Engineer: This site puts exposed hydrophobic side chains beside acidic and basic ones, so a binder has to cover greasy surface without stranding a charge. The target is a lipocalin-like domain-containing protein from Aspergillus: MPSATGALSANFNNFTGKWNVEGYEAELHGNFSQSVENWQSDATLEYDNVQDLVGTFSVQSGPSYVGVLDISLTLTNQAGKQIKITGPLSSPISQRTPIAGQGSWSIRM

The starting nanobody, numbered sequentially like the target, is: QVQLVESGGGLVQAGDSLRLACAASGITSGLVMMGWFRQAPGKEREYIARITWSDGSTYYADSVKGRYTISRDNAKNTAYLQMNSLKPEDTANYYCAALFRYSSGYGSGYESYWGQGTQVTVSS

The two are predicted to dock like this:
Amino acid sequence: MPSATGALSANFNNFTGKWNVEGYEAELHGNFSQSVENWQSDATLEYDNVQDLVGTFSVQSGPSYVGVLDISLTLTNQAGKQIKITGPLSSPISQRTPIAGQGSWSIRM
Amino acid sequence: QVQLVESGGGLVQAGDSLRLACAASGITSGLVMMGWFRQAPGKEREYIARITWSDGSTYYADSVKGRYTISRDNAKNTAYLQMNSLKPEDTANYYCAALFRYSSGYGSGYESYWGQGTQVTVSS
């Protein structure tokens, strides 16, 4: 499964991320359905195809969490494709919090 | 299985120093970071410090910055927490945690492990 390293961070319930994916600058923005402490991660994006990094997505409740030491987000786009983001937290947080949310990609050369 | 064992806690006077150790045994590959947390009675668990295993980079909570130093011994899979200028407010049960990365053909993930804790008591 192809992967790219980059960054993901959150400010309350707002999250943003950025990766260089096969020469494209892939950004995402979105909101979790609940607030979490502020955090950031040097996160790995795992994807099948760079063309899957478009449009809107949901953060799947169940597999997705933040804390205590790491994050794991399972995104499902409008076509049903799964994209996975995992990484260590730069500063661990006090509790492991299951999360859900939604957002969108912005991709450019 | 991975096990984390903390040691070095005890009773000390304000202004004293202590050094905690956290040794990981069982599985040695995939270690990403080790960190320290503490929990005082009636309070939520608080993050203190962590060290990234690959490059030794460190991060400290503001409450302990300048007084605590985290370090590592890669060969022993052991992290150390040097605690200087201890205050009564530092009294807590201190927990070590470690994060491991696992990879497969369908992706990767992380798993964390926790020690049972070592008590540090700082009297005034």

Analyst: All structures and binding effects here come from calculation, not measurement. The nanobody's CDR3 lies against target strand residues E46, D70 and T86 to P88, while its framework and CDR2 meet target loop residues V68, L69 and S90 to P92. Each mutant is compared with the parent, the best design so far.

Engineer: Binder L99 rests against target L69, D70 and P88, and binder S112 grazes L69. What does L99K/S112K do?

Analyst: Predicted affinity falls sharply, and no reliable pose emerges. Two positive charges may be poorly tolerated beside that hydrophobic patch, even with target D70 nearby.

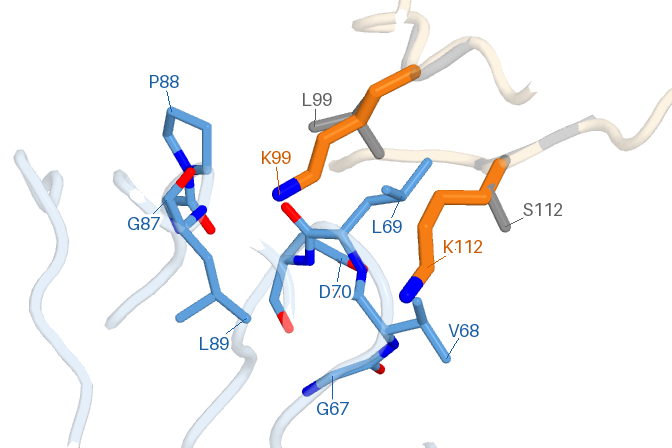
L99K/S112K overlaid on the parent's pose near target L69, D70 and P88, with old side chains gray, new ones orange and target residues blue. The close-ups each come from a single predicted structure, whose polar contacts are dashed; a bond that most other predictions lack is treated as absent in the text.

Engineer: And M34I/G107S? Binder M34 has no steady target contact, and G107 only brushes target E46.

Analyst: This mutant ranks higher and becomes the parent. S107 hydrogen-bonds to E46, I34 still makes no steady contact, and binder V32 leaves target P88. A hydroxyl donating to a carboxylate plausibly explains the gain, though I34 could act indirectly.

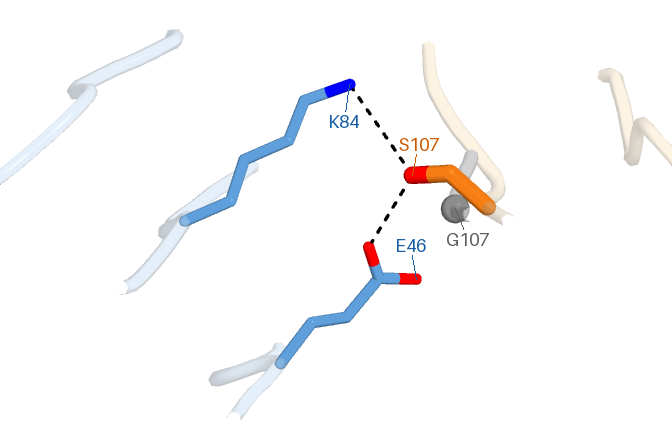
G107S beside target E46 and K84.

Engineer: Binder Y59 touches target S91, while Y110 spans target D70, T86, G87 and P88. What about Y59F/Y110R?

Analyst: The calculation strongly disfavors it. F59 keeps its contact. R110 hydrogen-bonds to T86 and touches G87 but gives up D70 and P88, suggesting that a flexible chain covers this strand less well than a flat ring.

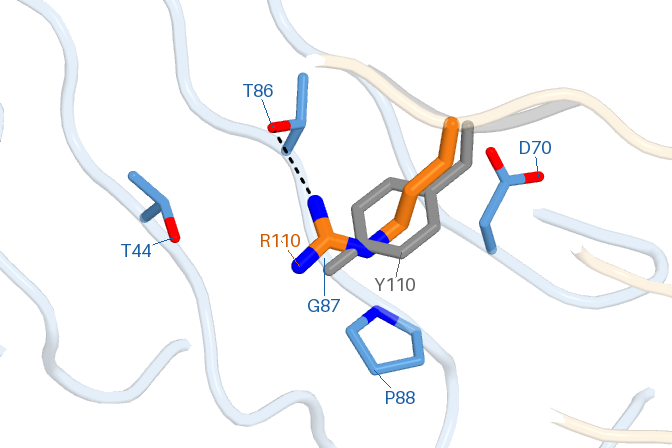
Y110R with target D70, T86, G87 and P88.

Engineer: In this parent, binder M33 leans on target P92. How does M33W/Y110A fare, with that same tyrosine replaced?

Analyst: It ranks far lower. The pose shifts: W33 meets target L69, S91 and P92 and bonds to the S90 backbone, while A110 keeps only P88. Binder R101 gains a salt bridge to target D42, but R50 and Y59 lose their hold on the target loop. The new contacts apparently cannot repay those lost.

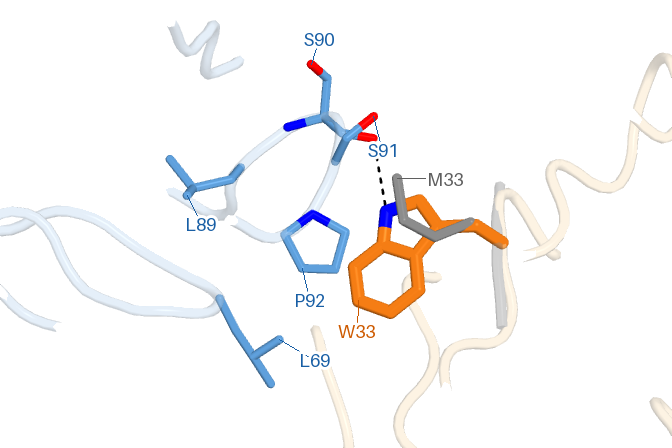
M33W near target L69, S90 and P92, with the parent overlaid on the new pose.

Engineer: Binder S108 bonds to target E46 through both backbone and side chain. What happens with S108A/Y110H?

Analyst: It is expected to hurt badly. A108 retains only the backbone bond, and H110 reaches only target G87 and P88. The missing serine hydroxyl and the smaller ring may both contribute.

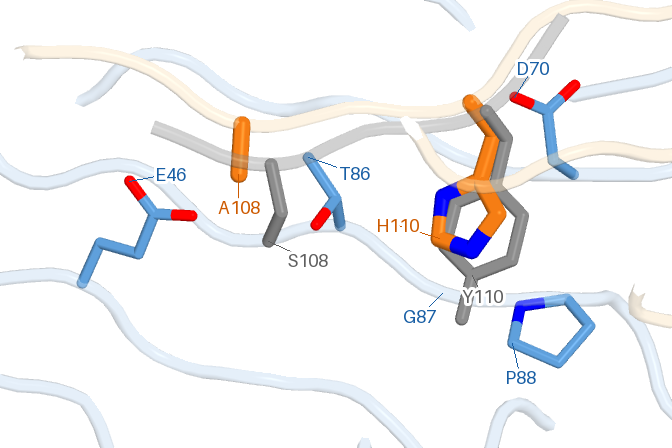
S108A/Y110H with target E46, D70, T86 and P88.

Engineer: How about larger residues facing target E46 and the T86 strand, with S108N/Y110W?

Analyst: Predicted affinity drops steeply, and the binder's placement is uncertain. Perhaps size and shape matter here beyond being polar or aromatic.

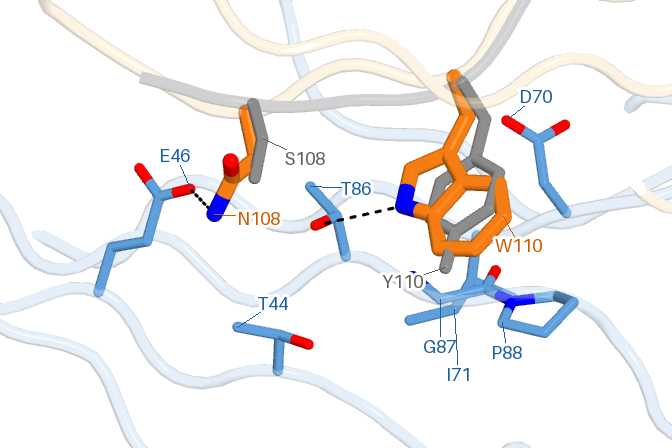
S108N/Y110W near target E46, D70, T86 and P88.

Engineer: L99Y/Y110V changes two binder residues that share target D70 and P88. What follows?

Analyst: The mutant ranks far below the parent, without a dependable pose. Moving the ring to position 99 may crowd one spot while uncovering the other.

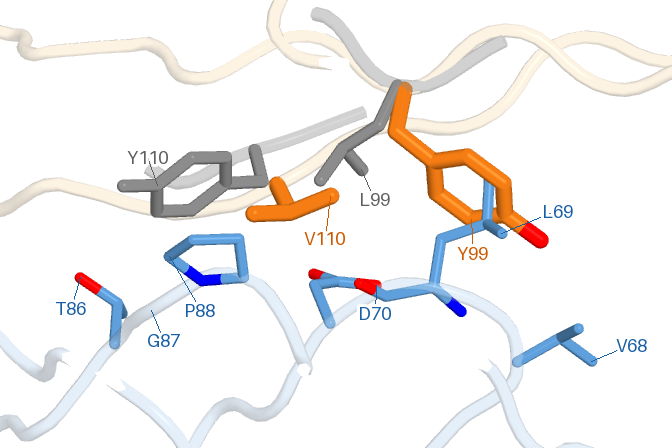
L99Y/Y110V overlaid on the parent's pose beside target L69, D70 and P88.

Engineer: What of M33F/S107E, where the methionine touches target P92 and the serine bonds to target E46?

Analyst: It is disfavored by the calculation. F33 moves onto target L69, and E107 trades the E46 bond for a salt bridge to target K84. Binder R50 gains a bond to the target L89 backbone but leaves P92. A carboxylate near E46, or looser loop packing, could outweigh the bridge.

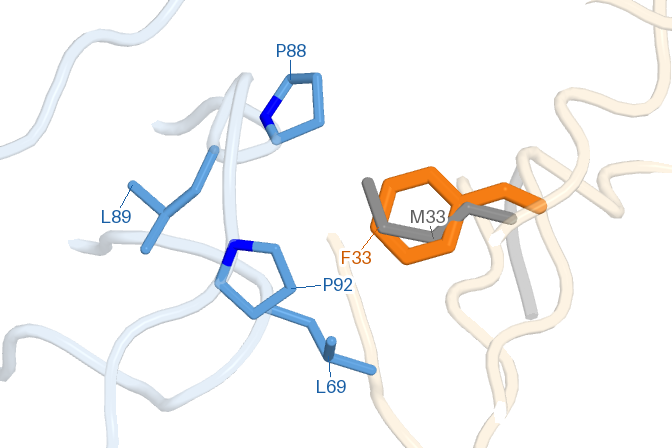
M33F among target L69, P88, L89 and P92.

Engineer: And L99V/Y110T, putting short branched residues over target D70 and P88?

Analyst: Predicted affinity falls a long way, and there is no trustworthy pose to inspect. Both side chains may be too short to cover the patch.

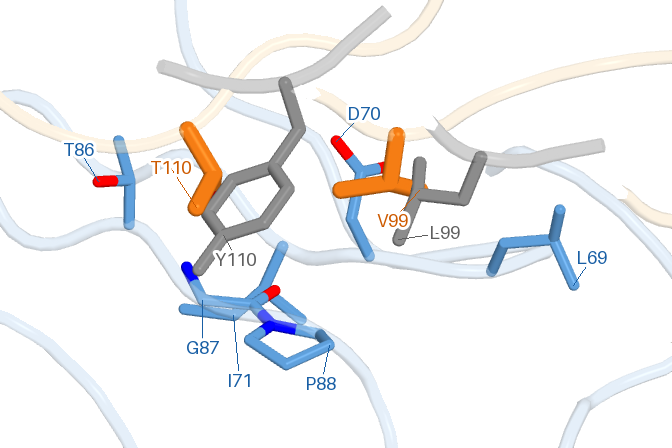
L99V/Y110T with target L69, D70, T86 and P88.

Engineer: Binder A98 skims target L69, and S108 holds target E46. How does A98W/S108N compare?

Analyst: It ranks much lower. W98 still hardly reaches L69, and N108 bonds to E46 by its side chain but loses the backbone bond. Binder V32 regains target P88, while R50 and Y59 slip off target P92 and S91. Added bulk may distort CDR3, though neither edit can be singled out.

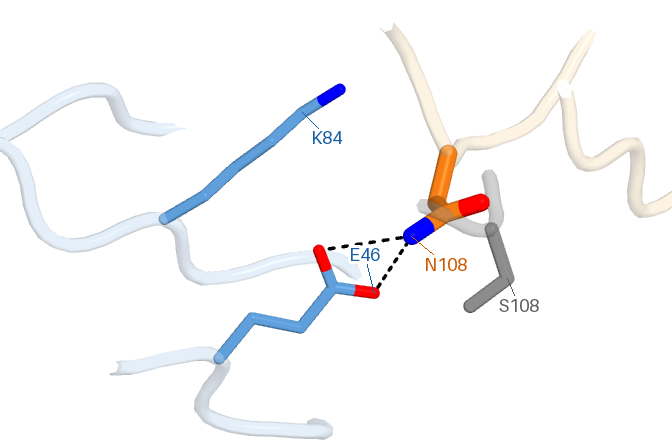
S108N beside target E46 and K84.

Engineer: Binder R50 bonds to the target S90 backbone and lies against P92, while binder S104 has no steady contact. What does R50L/S104T give?

Analyst: Predicted affinity rises, and both edits carry forward. L50 keeps P92 without the hydrogen bond, and T104 makes no steady contact. Binder S108 gains a backbone bond to target K84, while Y59 leaves target S91. CDR3 may sit better, but the contacts don't show which edit is responsible.

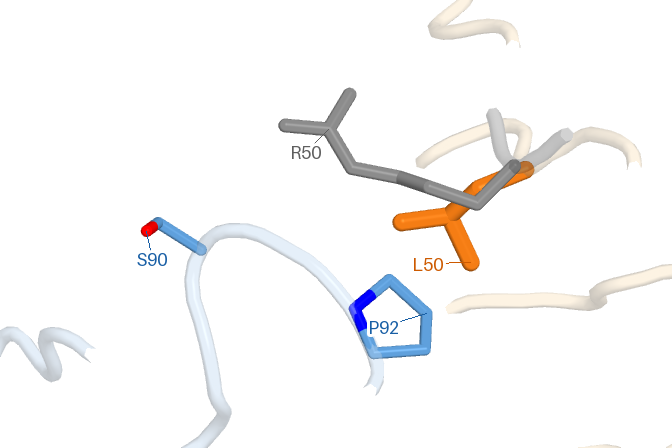
R50L with target S90 and P92.

Engineer: With binder S108 now bonded to target E46 and K84, and S112 just reaching target L69, what about S108D/S112F?

Analyst: That pair is expected to hurt. D108 keeps the backbone bonds but puts a negative charge beside E46. F112 settles on target V68 and L69, while binder M33 gains L69 and F37 loses it. Repulsion probably outweighs any added packing.

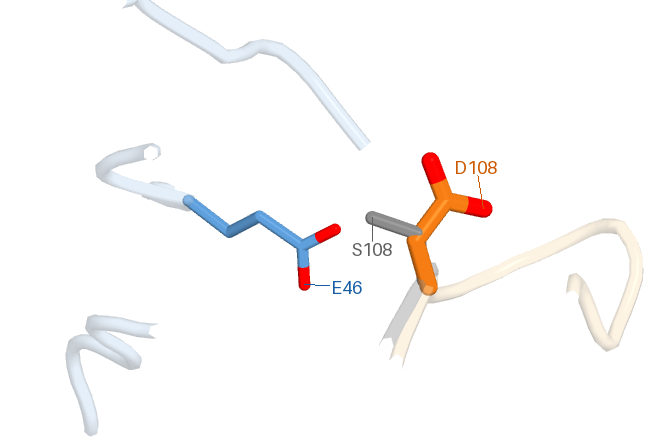
S108D next to target E46.

Engineer: Binder S107 bonds to target E46 and K84 in this parent, and Y110 still covers the strand. How does S107H/Y110R do?

Analyst: It ranks far lower, with no convincing pose. Arginine may again cover the strand poorly, and histidine may not fit the serine's place.

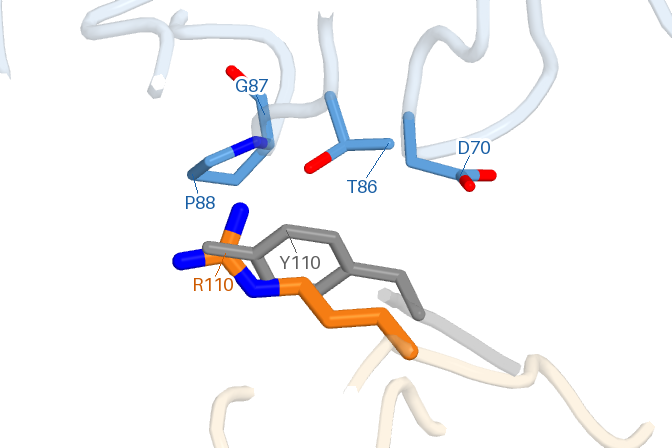
Y110R overlaid on the parent's pose by target D70, T86, G87 and P88.

Engineer: Take L99M/G109H. The leucine contacts target L69, D70 and P88, and the glycine lightly touches target T86.

Analyst: The calculation heavily disfavors it and cannot place the binder confidently. The patch may prefer leucine's shape, or CDR3 may need glycine's flexibility.

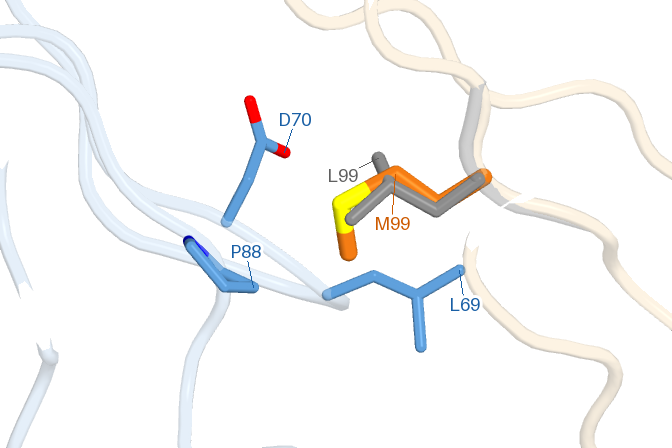
L99M overlaid on the parent's pose near target L69, D70 and P88.

Engineer: What about S107T/Y110A, at the serine facing target E46 and K84 and the tyrosine over the strand?

Analyst: Predicted affinity falls greatly, leaving the pose unresolved. Threonine keeps a hydroxyl, so the missing ring is the likelier cause, although the added methyl could also interfere.

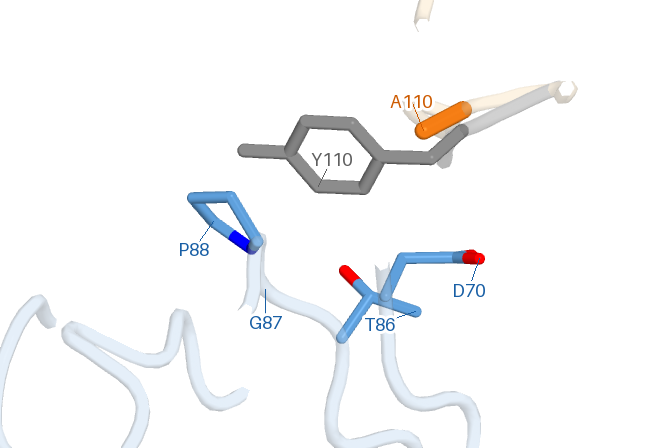
Y110A overlaid on the parent's pose with target D70, T86, G87 and P88.

Engineer: Binder L50 sits on target P92, and S112 grazes target L69. What does L50R/S112T do?

Analyst: It is expected to help, and this mutant becomes the parent. R50 recovers its bond to the target S90 backbone and keeps P92, while T112 brushes target V68, L69 and D70. Binder R45 and Y47 gain backbone bonds to target Q95 and S94, respectively, and M33 gains L69, though F37 leaves P92. The framework may seat better, but the two edits' effects can't be separated.

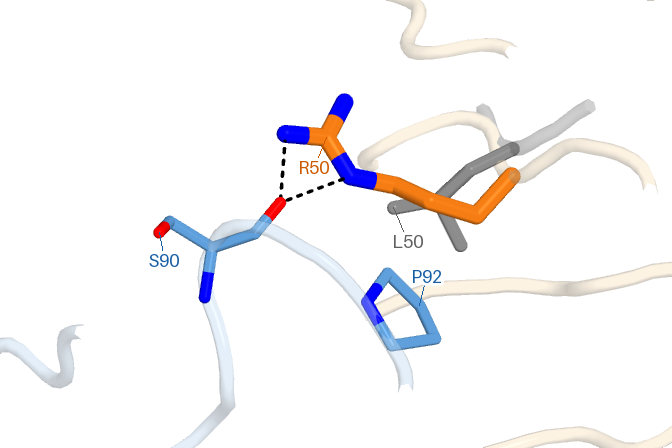
L50R with target S90 and P92.

Engineer: Which design ranks highest overall?

Analyst: That one, carrying M34I/S104T/G107S/S112T, with position 50 back to arginine. It ranks far above the start, and its interface is confidently predicted: QVQLVESGGGLVQAGDSLRLACAASGITSGLVMIGWFRQAPGKEREYIARITWSDGSTYYADSVKGRYTISRDNAKNTAYLQMNSLKPEDTANYYCAALFRYSTGYSSGYETYWGQGTQVTVSS

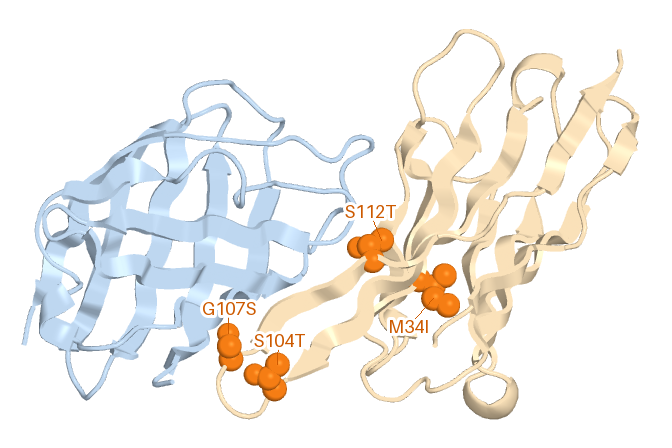
The final complex, with the target pale blue, the binder pale orange and side chains that differ from the start as orange spheres.

Engineer: So what does this target want from a binder?

Analyst: The predictions favor binder L99 and Y110 over the target patch of L69, D70 and T86 to P88: a branched hydrophobe beside a flat ring. Every mutant replacing either ranks far lower, though each also carries another edit. Facing target E46 and K84, they favor serines at binder 107 and 108, small and neutral enough to hydrogen-bond at close range.

Around that core, the modelled interface has binder M33, F37 and W114 covering target V68 and L69, with a modest threonine at 112. Binder R45, Y47, R50 and Y59 hold the target loop from S90 to Q95 through packing and backbone bonds, and leucine also appears tolerated at 50. The calculations argue against acidic residues near target E46, paired lysines beside target L69, and bulky aromatics at binder 33, 98 or 112, all judged within double edits. An added salt bridge or extra packing does not guarantee higher predicted affinity when established contacts are lost.